Mutating a nanobody against a Methylocella silvestris DUF2188 protein

The target is a DUF2188 domain-containing protein from Methylocella silvestris: MPLYTFEVFDGEGAISRCVRNLPNRKAALRYAELLKVELAHRPGVEITVLNAEGAVVAQIERASPRAPRDAPRPDG

The starting nanobody, numbered sequentially along the chain: QVQLQESGGGLVQAGGSLRLSCAGSGRPLSDYVVAWFRQAPGKEREFVSSILRIDNLQVYRDSVKGRFTIARDNAANAVYLQMNSLKPEDTAVYYCAAYDVRSGRLYWGQGTQVTVSS

Predicted structure:
Amino acid sequence: MPLYTFEVFDGEGAISRCVRNLPNRKAALRYAELLKVELAHRPGVEITVLNAEGAVVAQIERASPRAPRDAPRPDG
Amino acid sequence: QVQLQESGGGLVQAGGSLRLSCAGSGRPLSDYVVAWFRQAPGKEREFVSSILRIDNLQVYRDSVKGRFTIARDNAANAVYLQMNSLKPEDTAVYYCAAYDVRSGRLYWGQGTQVTVSS
């Protein structure tokens, strides 16, 4: 199965990089969308998807208007 | 809903290690993205690390990568942050947070103080 790299960047510095074997580009894009949903607790996250040759095959950004809600006072 | 309690903070000398624990109750932590944030006096709360539901993928802020390790223990309903090679700039109150991807809501613990002396 082809290798795909997912670079996660939050605008303040690179924060993660993971590598997955996935059957095709469609599967890599679905995985990147799942990552986007799970990373929505952080504003401004970008995900860059690279193929095995290092070519960018997608760039995915989270919509910035929603900030995570804080429940307790200490964050507040 | 889910309730979180941090523990394991304390005073340590630079270069030392601490292990923070985040114990969940009310709901399994396996249902959440679990994250650590920290806040030093006079500063905004900042992201430290998270462990995703998808493949338990670990995410770190760049300044802690290679020094901190996040891990999930579903049997204990807990998440841990192993902090090695601690520096004075790591001094902060550390907060555990559970992120519900369906609602977009974060649930916060009370925090545990970490103080790194030079």

All structures and binding outcomes here are computer predictions, not measurements.

The first trial puts alanine in place of the binder's Val33 in CDR1 and glycine in place of Tyr99 in CDR3. The valine rests against the target's Glu38, and the tyrosine against its Ala40 and His41. Predicted affinity falls, and no reliable complex emerges. Both mutations strip away contact surface, and either could be responsible, so the starting design remains the reference.

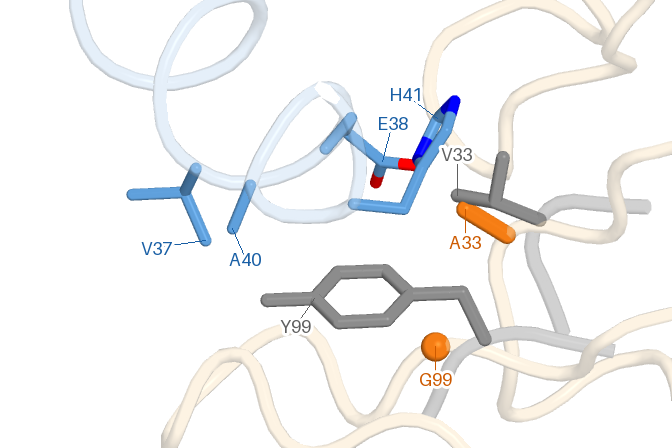
Alanine at 33 and glycine at 99 near target Val37, Glu38, Ala40 and His41, with old side chains gray, new ones orange and target residues blue. In every panel, a dashed line is a polar contact in that particular model; the text follows the consensus of the predictions, so the two can differ.

The next trial has tryptophan in place of Asp55 in CDR2, which forms a salt bridge with the target's Arg20 and a hydrogen bond with its Tyr31. The predicted gain is large, and this becomes the reference. The indole touches Phe6, Cys18 and Arg20 on the target's strands and Tyr31 and Leu35 on its helix. Covering this mostly nonpolar patch is probably worth more than the aspartate's polar bonds, which must compete with water.

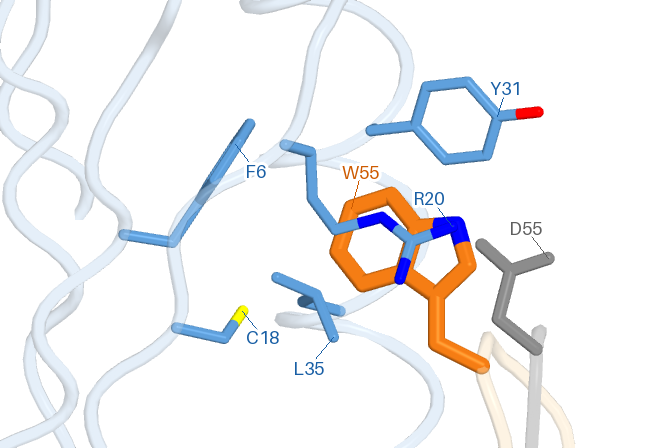
Tryptophan at 55 with target Phe6, Cys18, Arg20, Tyr31 and Leu35.

Now aspartate goes in place of Leu57, a CDR2 residue touching the target's Cys18, and phenylalanine in place of Tyr107, which has no lasting contact. Predicted affinity holds level, and the reference stays. Asp57 pairs with the target's Arg20 and hydrogen-bonds to Tyr31, while Phe107 remains unengaged. The binder shifts, gaining backbone bonds to the target's Ile15 and Arg17 but losing contacts with His41, so the changes may cancel.

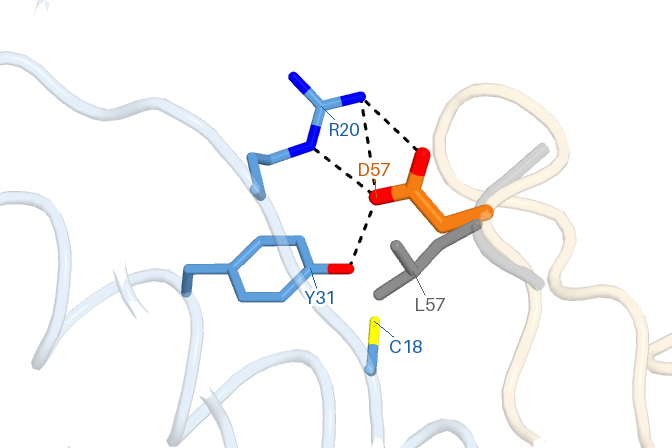
Aspartate at 57 with target Cys18, Arg20 and Tyr31, the old binder overlaid on the new pose.

Phenylalanine in place of Tyr107 is then paired with isoleucine in place of Val101, a CDR3 residue lying against the target's Val37 and Glu38. The prediction hardly moves, and neither mutation is kept. Isoleucine touches the same residues, so its extra carbon seems to add little, and the binder's Trp55 loses touch with target Leu35.

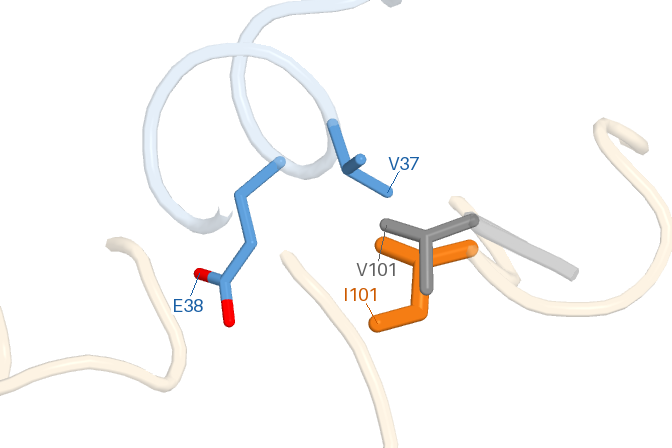
Isoleucine at 101 beside target Val37 and Glu38.

The following trial puts aspartate back in place of Trp55, which covers the patch around the target's Phe6 and Tyr31, and glycine in place of Tyr99, next to its Ala40 and His41. Predicted affinity falls sharply, with no dependable pose. Undoing the tryptophan's gain likely explains much of this, and removing the ring at 99 may add to it.

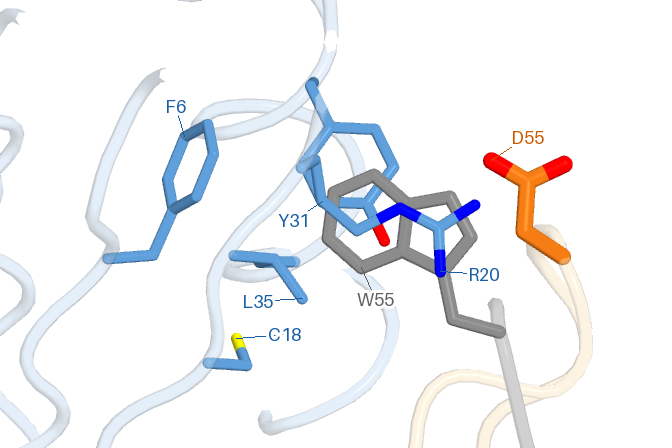
Aspartate at 55 with target Phe6, Cys18, Arg20, Tyr31 and Leu35.

Tyrosine in place of Val33, the binder residue against the target's Glu38, is tested alone. It is a far poorer predicted binder and cannot be placed with confidence. A plausible reading is that the space beside the target's helix is too tight for an aromatic ring.

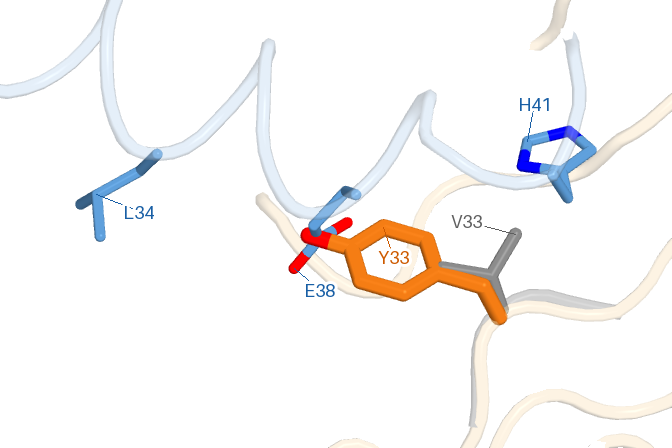
Tyrosine at 33 near target Leu34, Glu38 and His41, the variant overlaid on the earlier design's pose.

Next comes arginine in place of Ile54 in CDR2. The isoleucine nestles against Tyr31, Leu34, Leu35 and Glu38 of the target's helix, and its backbone hydrogen-bonds to Glu38. The predicted loss is large, and the pose becomes uncertain. Even with a glutamate nearby, a long charged side chain probably suits this greasy helix face badly.

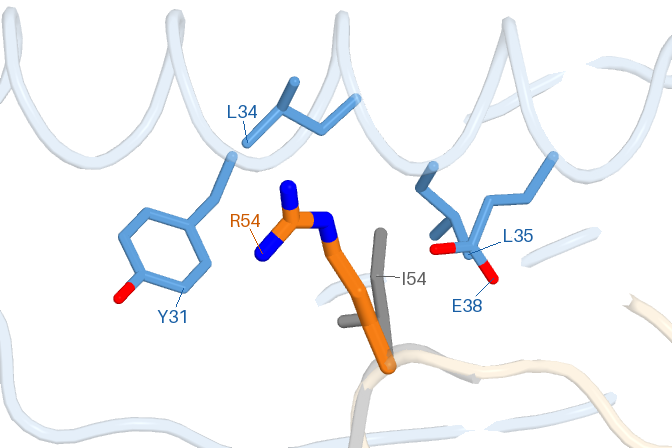
Arginine at 54 with target Tyr31, Leu34, Leu35 and Glu38.

In CDR3, aspartate goes in place of Gly104, which grazes the target's Pro68 and Arg69, and tyrosine in place of Leu106, which touches Pro68. The pair comes out ahead in the prediction and becomes the reference. Asp104 forms a salt bridge with the target's Arg69, while Tyr106 lies against His41 and Arg69 and hydrogen-bonds to the His41 backbone. The binder's Trp108 also reaches target Pro72. A better hold on the target's C-terminal tail may be the reason, though the credit cannot be divided.

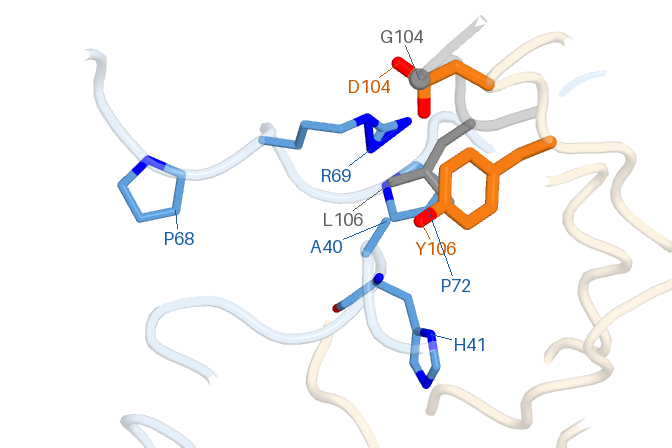
Aspartate at 104 and tyrosine at 106 with target Ala40, His41, Pro68, Arg69 and Pro72.

Another trial has threonine in place of Ser50, a CDR2 residue that touches and hydrogen-bonds to the target's His41. Predicted affinity is essentially unchanged, so serine stays. Threonine keeps both interactions, suggesting that either small hydroxyl side chain will serve.

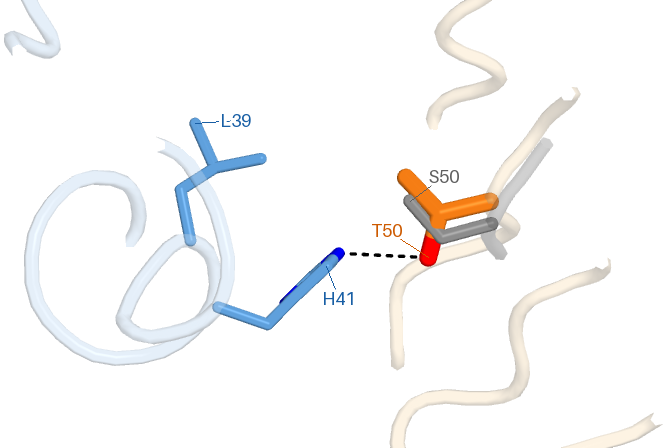
Threonine at 50 beside target Leu39 and His41.

Then leucine goes in place of Val33, glycine in place of Ser50 and phenylalanine in place of Arg53. Ser50 bonds to the target's His41, while the other two touch its Glu38, Arg53 through both a salt bridge and a backbone hydrogen bond. The variant comes out far behind in the prediction, without a trustworthy pose. Lost polar partners and crowding at 33 are both possible causes.

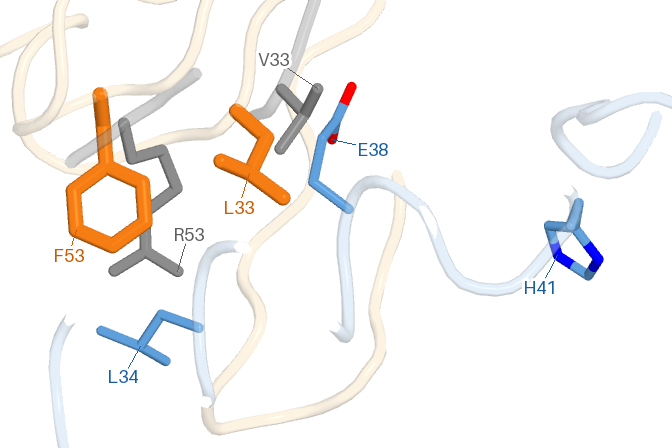
Leucine at 33 and phenylalanine at 53 near target Leu34, Glu38 and His41.

Leucine in place of Ile54, on the target's helix, is combined with phenylalanine in place of Tyr106, which contacts the target's His41 and Arg69. There is no clear predicted gain or loss, and the reference stands. Leu54 still meets Tyr31, Leu34 and Leu35 and keeps the backbone bond to Glu38. Phe106 touches His41 and Pro68 without a hydrogen bond, which suggests the tyrosine hydroxyl is dispensable.

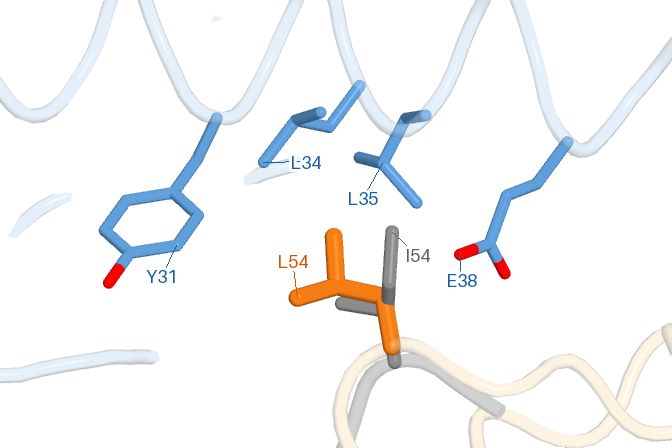
Leucine at 54 with target Tyr31, Leu34, Leu35 and Glu38.

The next variant has arginine in place of Ile54 on the helix face, phenylalanine in place of Tyr106 by the target's His41, and tyrosine in place of Gln58, whose backbone bonds to the target's Ser16. Predicted affinity drops steeply, and no convincing complex forms. Arginine is the likeliest cause, having done the same alone, so little can be said about Tyr58.

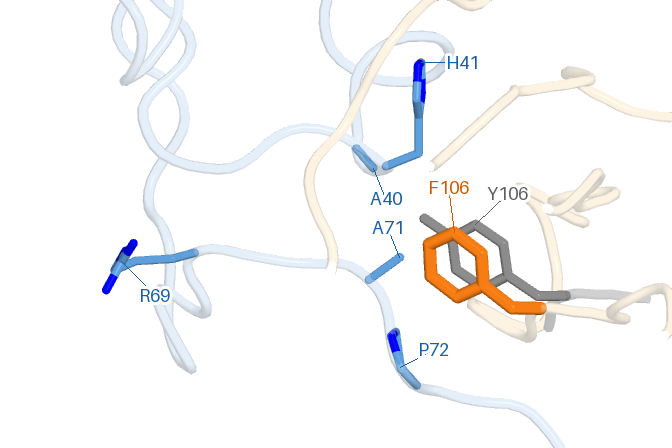
Phenylalanine at 106 with target Ala40, His41, Arg69, Ala71 and Pro72.

Arginine in place of Ile54 is now tried by itself on the current reference, where isoleucine still sits against the target's Tyr31, Leu34, Leu35 and Glu38. It brings a large predicted loss and an unresolved pose. The added CDR3 contacts apparently cannot offset a charge on this nonpolar surface.

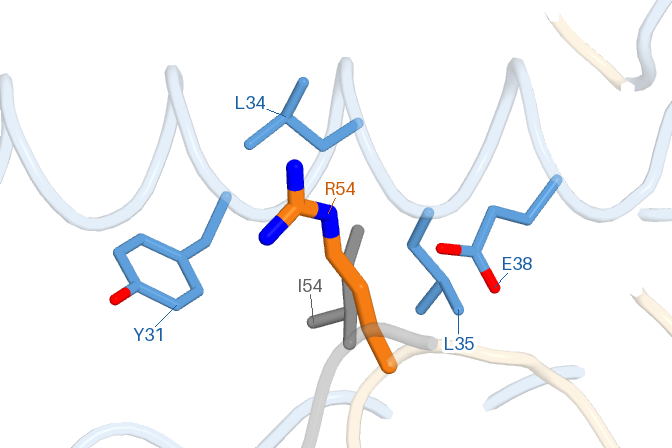
Arginine at 54 beside target Tyr31, Leu34, Leu35 and Glu38.

Also in CDR2, asparagine goes in place of Leu52, which leans on the target's Glu38 and Leu39. This is a poorer predicted binder. Asparagine gains a hydrogen bond to Glu38 but gives up Leu39, and the binder's Phe47 and Ser50 lose hold of target His41. The new bond probably fails to repay the lost hydrophobic contact at the end of the helix.

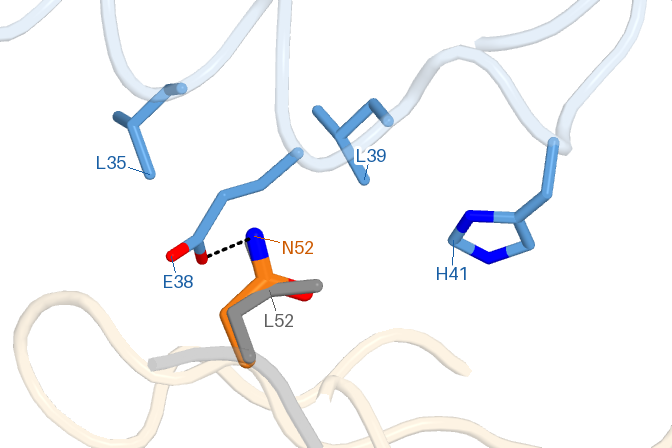
Asparagine at 52 with target Leu35, Glu38, Leu39 and His41.

The following trial puts aspartate in place of Trp55, glutamate in place of Leu57 and arginine in place of Tyr106. The first two old residues share the target's Cys18, with the tryptophan also covering Phe6, Arg20 and Tyr31, and the tyrosine meets His41 and Arg69. Predicted affinity falls a long way, leaving no credible pose. Losing the tryptophan may be enough to explain it, though Arg106 could also repel the target's Arg69.

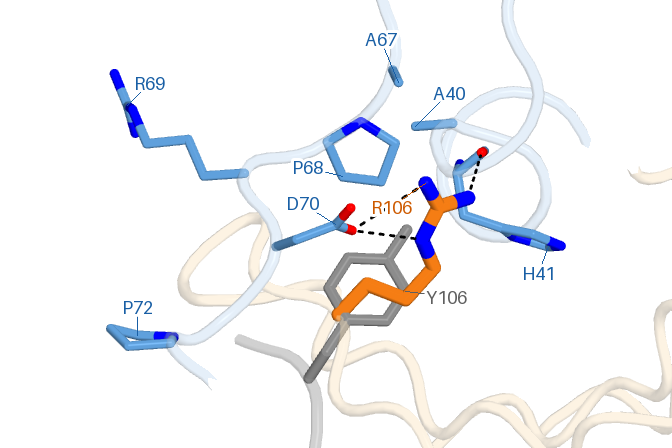
Arginine at 106 with target Ala40, His41, Ala67, Pro68, Arg69, Asp70 and Pro72.

Back in CDR3, phenylalanine goes in place of Tyr99, glycine in place of Arg102 and glycine in place of Asp104. Tyr99 touches the target's Ala40, Arg102 has no stable partner, and Asp104 pairs with its Arg69. Predicted affinity rises, and all three mutations enter the reference. Phe99 reaches both Ala40 and His41, while neither glycine makes a lasting contact. The pose shifts, moving the binder's Val33 from Glu38 to His41, restoring a backbone bond between its Tyr60 and target Ile15, and breaking the one from Ile54 to Glu38. The salt bridge at 104 appears expendable, but no single mutation can be credited.

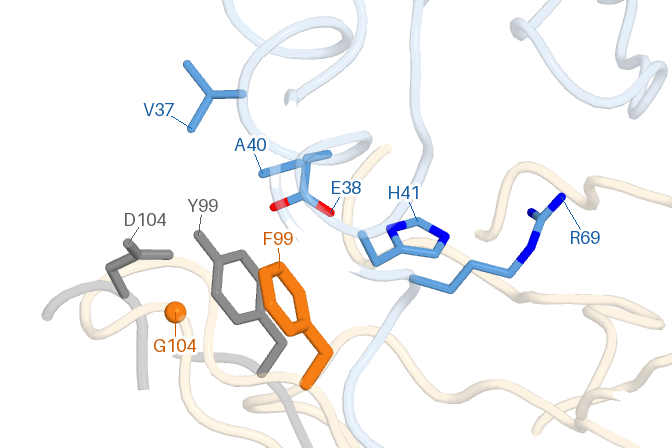
Phenylalanine at 99 and glycine at 104 with target Val37, Glu38, Ala40, His41 and Arg69.

Next, proline goes in place of Ile54 on the target's helix, phenylalanine in place of Leu57 by its Ser16 and Cys18, and tryptophan in place of Tyr106, which now only brushes His41, Asp70 and Ala71. The result is far behind in the prediction. Phe57 adds target Leu35 and Trp106 meets His41 and Arg69, but Pro54 retains only Glu38, and the binder's Trp55 slips off Phe6 and Cys18. Disruption of the hydrophobic contacts at 54 and 55 is the probable cause.

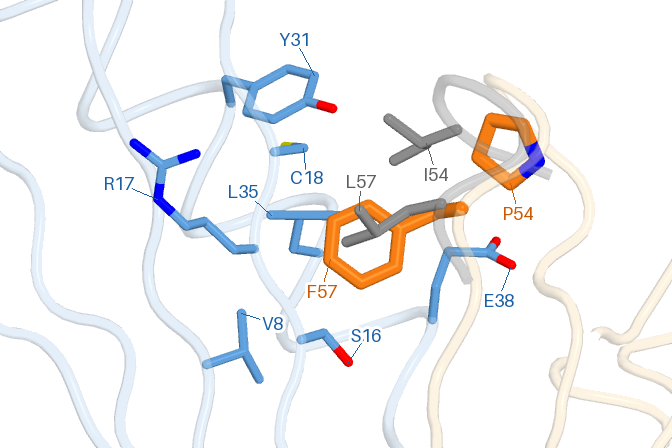
Proline at 54 and phenylalanine at 57 with target Val8, Ser16, Arg17, Cys18, Tyr31, Leu35 and Glu38.

Arginine in place of Gln58, backbone-bonded to the target's Ser16, is tested with serine in place of Val101, next to its Val37 and Glu38. The pair gives a predicted loss. Both positions keep their partners, so their own contacts do not explain it. Elsewhere, the binder's Arg53 loses its salt bridge with Glu38 and its Asp62 loses a backbone bond to Gly13, which may contribute.

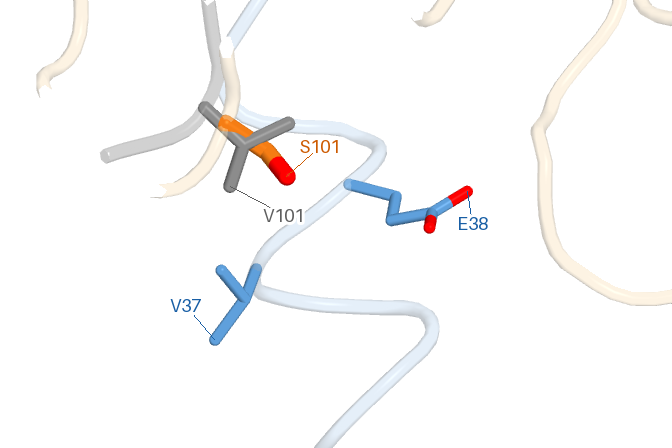
Serine at 101 beside target Val37 and Glu38.

Leucine in place of Val101 is then tried alone, changing the same contact with the target's Val37 and Glu38. Predicted affinity stays about where it was, and valine is retained. Leucine touches Glu38 but not Val37, and as with isoleucine, extra bulk seems to offer nothing.

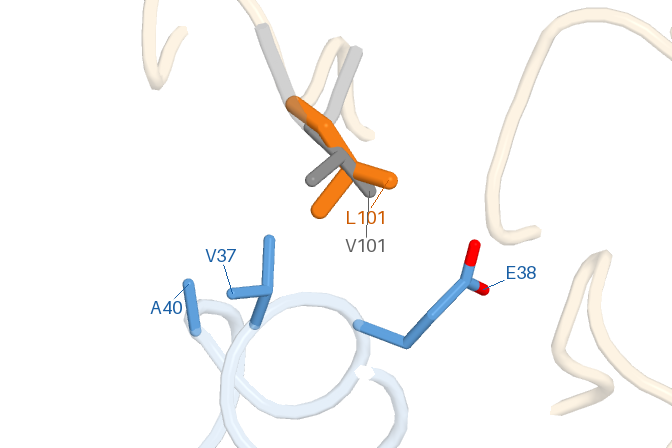
Leucine at 101 with target Val37, Glu38 and Ala40.

The best design overall is therefore the current reference, a far better predicted binder than the start, with a confidently modelled interface. It carries tryptophan in place of Asp55, phenylalanine in place of Tyr99, glycine in place of Arg102 and tyrosine in place of Leu106, with position 104 back to glycine.

Its sequence is: QVQLQESGGGLVQAGGSLRLSCAGSGRPLSDYVVAWFRQAPGKEREFVSSILRIWNLQVYRDSVKGRFTIARDNAANAVYLQMNSLKPEDTAVYYCAAFDVGSGRYYWGQGTQVTVSS

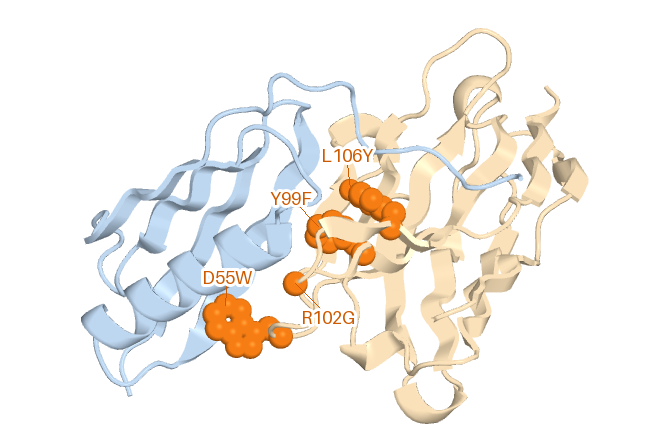
The final complex, target in pale blue and binder in pale orange, with side chains that differ from the start as orange spheres.

Above all, the predictions favor a hydrophobic CDR2 against the target's helix and neighboring strands. That means tryptophan at binder position 55 over the target's Phe6, Cys18, Arg20, Tyr31 and Leu35, isoleucine or leucine at 54, and leucine at 52 against Leu39. Around the target's Glu38 and His41, the preferred design has Arg53 for a salt bridge, serine or threonine at 50, valine at 33, an aromatic ring at 99 and an aliphatic side chain at 101, although the roles of 53 and 99 are never tested alone.

Backbone bonds from binder residues 58, 60 and 62 to the target's Ser16, Ile15 and Gly13 secure the strand edge, and the binder's Trp108 lies along the tail from Ala71 to Pro74. The predictions argue against arginine at 54, aspartate at 55, asparagine at 52 and a bulky ring at 33, and less conclusively against proline at 54 or glycine at 99. On this target, they generally reward covering nonpolar surface more than adding a salt bridge or hydrogen bond.